Mutations in an antibody Fv against a Jiv domain-containing protein

The target was the cleavage inducing molecular chaperone Jiv domain-containing protein of Macrostomum lignano.

Target sequence: MAQLAADLQLAVHRLPCARCSGRHLWLPTDLSPQAARYCSACRVRHPAQDGDLWAESRLLGLRRVFLACQDGRVCQVNELARCQAELFAKLQPDCHRCQLRRAEAAPPYRFVYRK

Starting Fv, numbered sequentially along its heavy (H:) and light (L:) chains: VH: EVQLVESGGGLIQPGGSLRLSCVVSGFTLSDSDMSWIRQAPGKGLEWVSVIEKSGDIYYADSVKGRFTISRDSSQNTLYLQMNSLRAEDTAVYYCARVSVKGQAWGQGTLVTVSS VL: DIQMTQSPSPLSASVGDRVTITCQASQDIDDYLNWYQQKPGKAPKLLIHDASSLLAGVPSRFSGSGSGTDFTFTISSLQPEDIATYYCQQIYDDTLTFGGGTKVEIK

All structures and binding effects described here were predicted by computation, and none was measured.

(1) H:Ser54Thr with L:Ile91Ser made the binder superior to the starting design in predicted binding. L:Ile91 had rested against target Leu59 and Leu62, whereas serine kept the Leu62 contact and hydrogen-bonded to its backbone. H:Thr54 lay against target Tyr38, as serine had, and heavy-chain contacts around target Leu59 rearranged. The new bond plausibly helped, although neither mutation was tested alone. Both were carried forward.

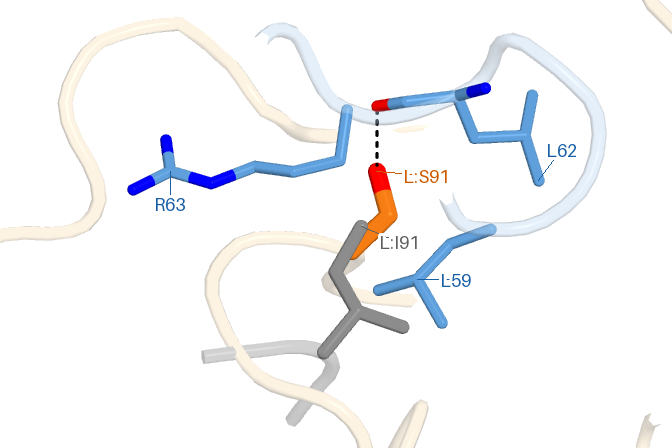
L:Ile91Ser with target Leu59, Leu62 and Arg63, showing the old side chain in gray, the new in orange and the target in blue. Dashes in these pictures mark polar contacts in a single prediction; the text counts only contacts that most of the models share.

(2) The L:Ser91Asn candidate was predicted to perform worse than the best design so far and was dropped. It could not be placed reliably on the target. Asparagine is also polar, but may be too long to reproduce serine's bond to the target Leu62 backbone.

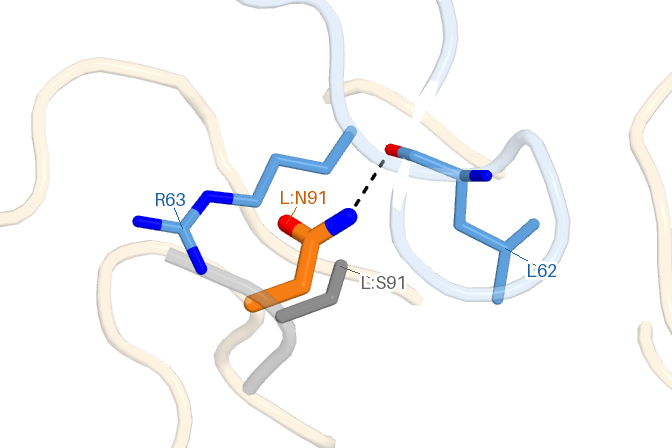
L:Ser91Asn with target Leu62 and Arg63.

(3) Relative to the best design so far, H:Tyr58Phe seemed to leave modelled complex formation unaffected. Both rings lay against target Leu59, suggesting that the hydroxyl contributed little. Tyrosine was retained.

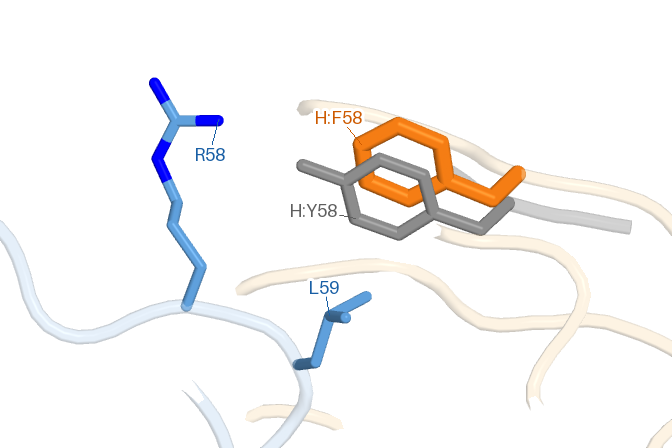
H:Tyr58Phe with target Arg58 and Leu59.

(4) In predicted binding, L:Asn34Met made the binder inferior to the best design so far. Asparagine had contacted target Leu62, and the candidate yielded no dependable complex. Although methionine suits a leucine neighbor chemically, its length may have crowded the site. It was not kept.

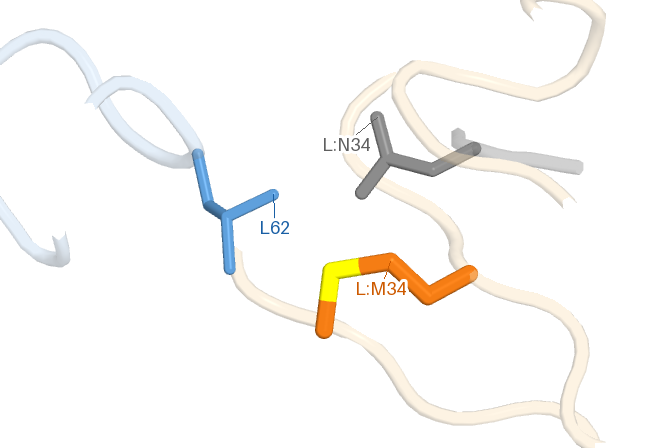
L:Asn34Met with target Leu62.

(5) The L:Asp31Asn form was computed to perform better than the best design so far and was adopted. Neither residue made a lasting target contact, so contacts did not explain the gain.

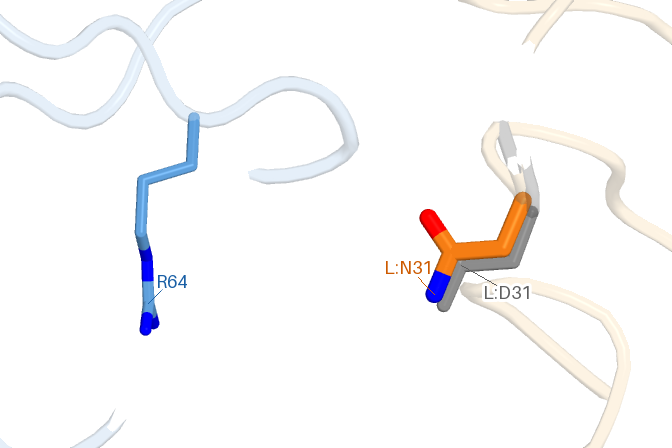
L:Asp31Asn with target Arg64.

(6) L:Tyr32Val appeared to disfavor modelled complex formation relative to the best design so far. Tyrosine had lain against target Arg63 and hydrogen-bonded both to it and to the target Arg64 backbone. Valine, shorter and lacking a hydroxyl, only grazed target Leu62 and Arg63, which probably explained the loss. Tyrosine stayed.

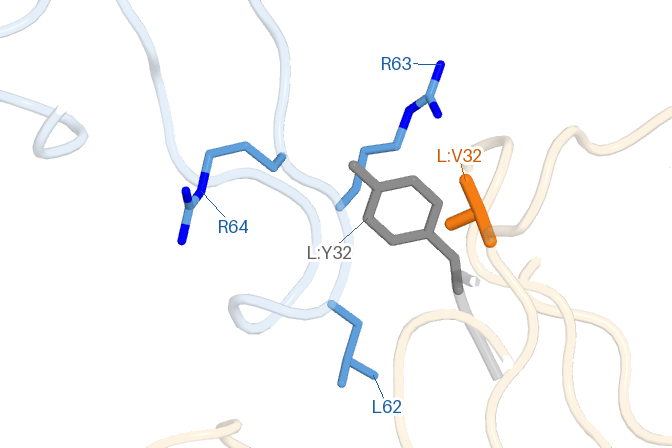
L:Tyr32Val with target Leu62, Arg63 and Arg64.

(7) H:Glu52Met with L:Asp28Ser made predicted binding far inferior to that of the best design so far. H:Glu52 had hydrogen-bonded to the target Leu59 backbone, and L:Asp28 had formed a salt bridge with target Arg82. Without these carboxylates, no reliable binding arrangement emerged. Either loss could have been responsible, and both mutations were discarded.

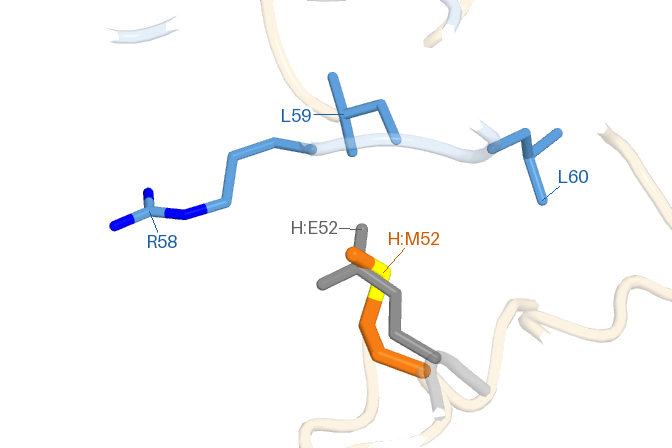
H:Glu52Met, overlaid on the earlier design's pose, with target Arg58, Leu59 and Leu60.

(8) The L:Ser91Ala candidate was predicted to perform far worse than the best design so far and was rejected. Its placement on the target was uncertain. Alanine offers neither serine's hydroxyl for the target Leu62 backbone nor the original isoleucine's nonpolar bulk, so it presumably supported neither way of engaging this loop.

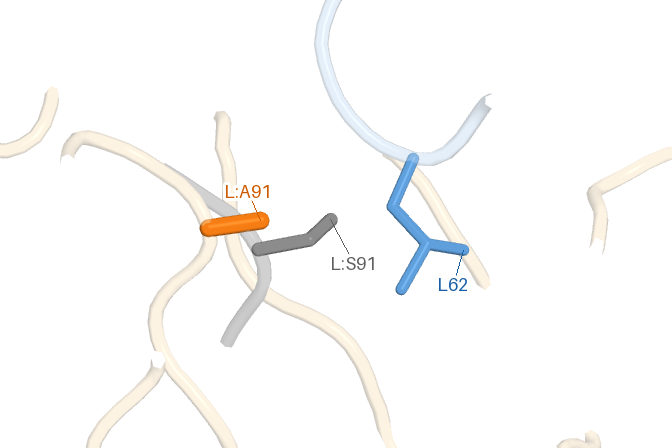
L:Ser91Ala with target Leu62.

(9) H:Ser99Gly with L:Asp94Gly seemed to disfavor computed complex formation compared with the best design so far. Both positions touched the target only lightly, before and after. Elsewhere, H:Glu52 exchanged its bond to the target Leu59 backbone for a salt bridge with target Arg58, H:Tyr58 left target Leu59, and H:Asp33 shifted its packing from target Leu60 to Leu59. The glycines may have loosened the binding loops, and neither was kept.

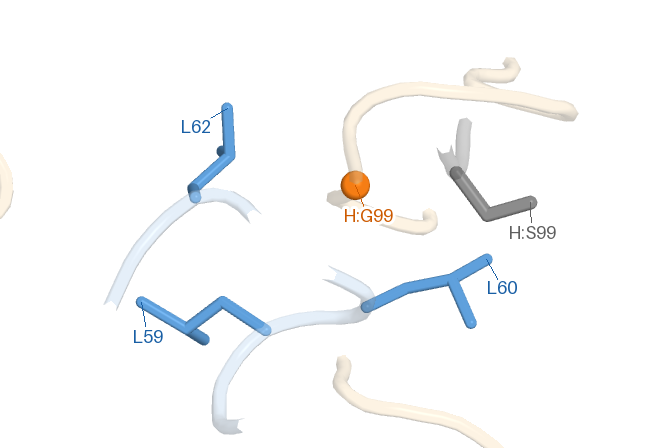
H:Ser99Gly with target Leu59, Leu60 and Leu62.

(10) H:Lys101Asp with L:Tyr92Asp left the binder inferior to the best design so far in expected binding. L:Asp92 preserved the main-chain hydrogen bond to target Arg63 and replaced ring packing with a salt bridge. Neither residue at H:101 steadily contacted the target. The lost ring or the heavy-chain charge reversal may have outweighed the new ion pair, and the candidate was dropped.

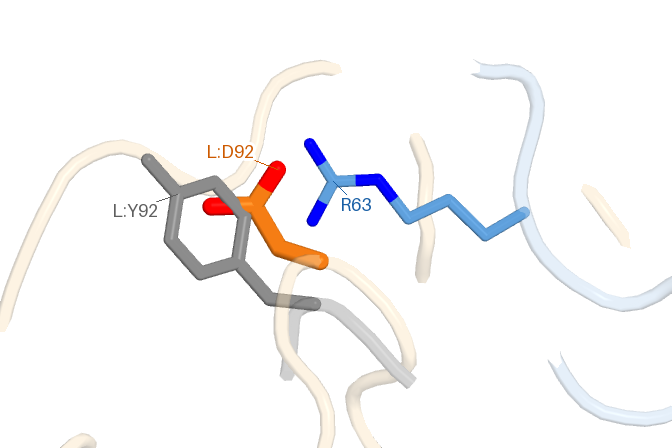
L:Tyr92Asp with target Arg63.

(11) The form carrying H:Asp33Lys and L:Asp50Pro was predicted to perform far worse than the best design so far. H:Asp33 had rested on target Leu60 and hydrogen-bonded to its backbone, while L:Asp50 had only brushed target Leu62. The candidate gave no trustworthy complex and was discarded. Lysine cannot replace aspartate as a hydrogen-bond acceptor, and proline may have distorted its loop, but the effects were not separated.

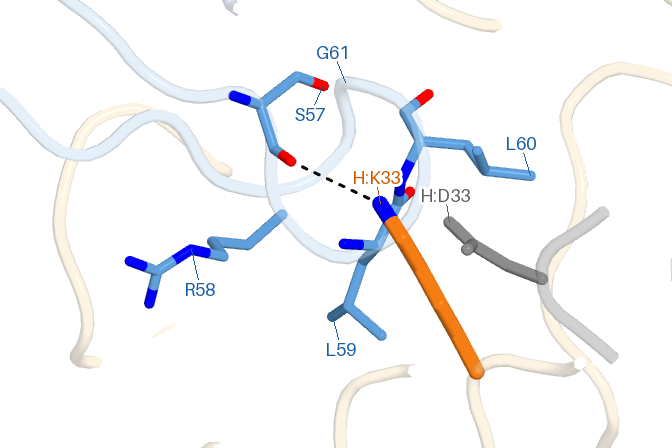
H:Asp33Lys with target Ser57 through Gly61.

(12) H:Val98Gly appeared to favor modelled complex formation strongly over the best design so far, and was carried forward. Valine had grazed target Leu60, and glycine grazed target Leu60 and Gly61. New hydrogen bonds formed elsewhere: from H:Asp33 to the target Leu59 backbone, from H:Lys53 to target Ser57, and between the backbones of H:Ser99 and target Leu60. Glycine's small size or flexibility probably let the target loop seat more closely.

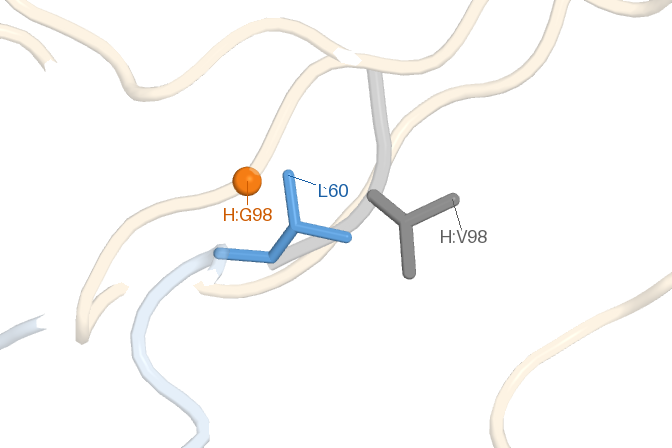
H:Val98Gly with target Leu60.

(13) L:Asp50Phe with L:Asp94Gln left predicted binding on par with the best design so far. At L:50, a salt bridge with target Arg64 gave way to packing against target Leu62 and Arg64, possibly an even trade. L:94 still only brushed target Leu59, and H:Lys53 lost a hydrogen bond to target Ser57. Neither mutation was adopted.

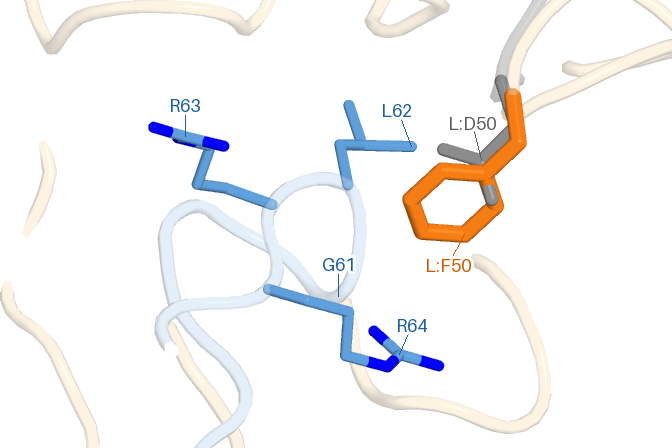
L:Asp50Phe with target Gly61 through Arg64.

(14) The H:Met34Leu form was computed to perform on a par with the best design so far. Both nonpolar residues made only marginal contact with target Leu60, consistent with a conservative exchange. Methionine remained.

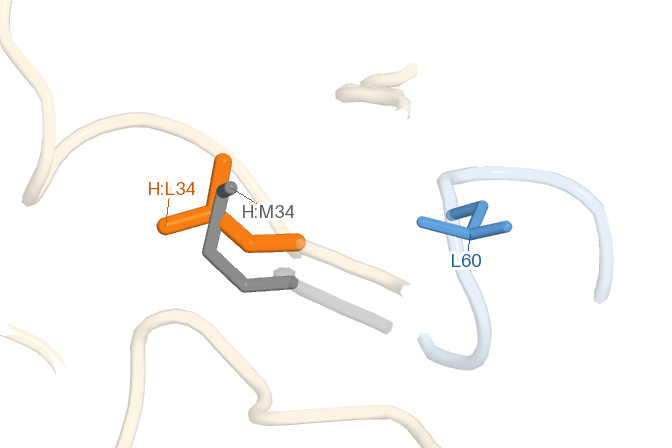
H:Met34Leu with target Leu60.

(15) Relative to the best design so far, L:Leu96Met seemed to leave predicted complex formation unchanged. Methionine took over leucine's contact with target Leu59, although H:Tyr58 lost its own. Either nonpolar side chain apparently sufficed, and leucine was kept.

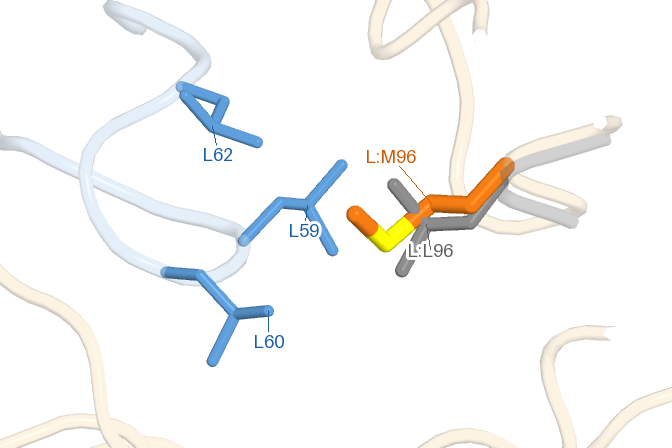
L:Leu96Met with target Leu59, Leu60 and Leu62.

(16) H:Val50Asp with H:Arg97Lys put the binder level with the best design so far in modelled binding. Before and after, H:50 skimmed target Leu59 and Leu60, and H:97 skimmed target Leu60, which may explain the tolerance. H:Glu52 gained packing against target Leu59. The pair was not carried forward.

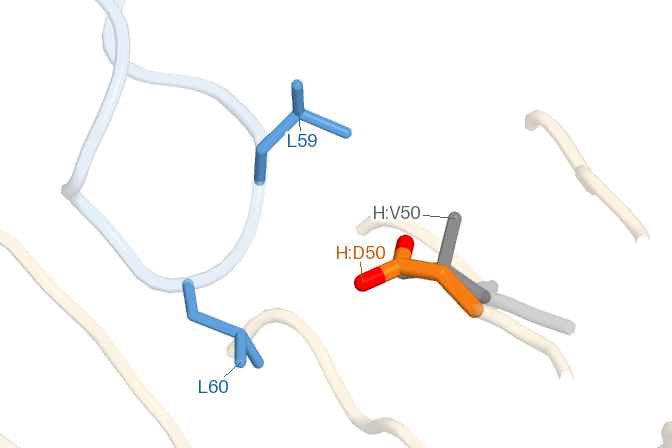
H:Val50Asp with target Leu59 and Leu60.

The best design overall was candidate 12, which combined H:Ser54Thr, H:Val98Gly, L:Asp31Asn and L:Ile91Ser. Its interface was modelled with confidence, and it was predicted to bind far better than the starting design.

Final sequence: VH: EVQLVESGGGLIQPGGSLRLSCVVSGFTLSDSDMSWIRQAPGKGLEWVSVIEKTGDIYYADSVKGRFTISRDSSQNTLYLQMNSLRAEDTAVYYCARGSVKGQAWGQGTLVTVSS VL: DIQMTQSPSPLSASVGDRVTITCQASQDIDNYLNWYQQKPGKAPKLLIHDASSLLAGVPSRFSGSGSGTDFTFTISSLQPEDIATYYCQQSYDDTLTFGGGTKVEIK

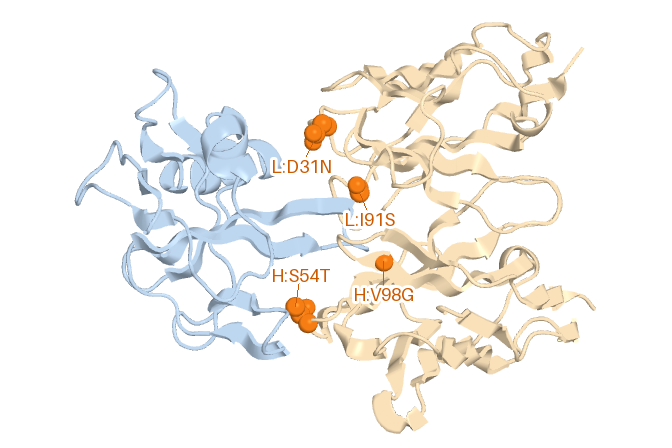
The final complex, with the target in pale blue, the binder in pale orange and the mutated side chains as orange spheres.

The predictions favored a binder that hydrogen-bonded to the target backbone from Ser57 to Arg64 while covering that segment's leucines. Side-chain bonds came from acidic H:Asp33 and H:Glu52, basic H:Lys53, and the hydroxyls of L:Ser91 and L:Tyr32, the last two supported by single mutations. Glycine at H:98 appeared to strengthen this network, and asparagine was preferred to aspartate at L:31 for unclear reasons. Target Leu59 accepted either tested ring at H:58 and leucine or methionine at L:96. Around this core, binder carboxylates met target arginines: H:Asp31 paired with Arg43, L:Asp50 with Arg64 (apparently replaceable by packing), and L:Asp28 and L:Asp30 with Arg82.

The predictions disfavored alanine or asparagine at L:91, valine at L:32 and methionine at L:34. As pairs, they also disfavored removing the acids at H:52 and L:28, glycines at H:99 and L:94, aspartates at H:101 and L:92, and lysine at H:33 with proline at L:50.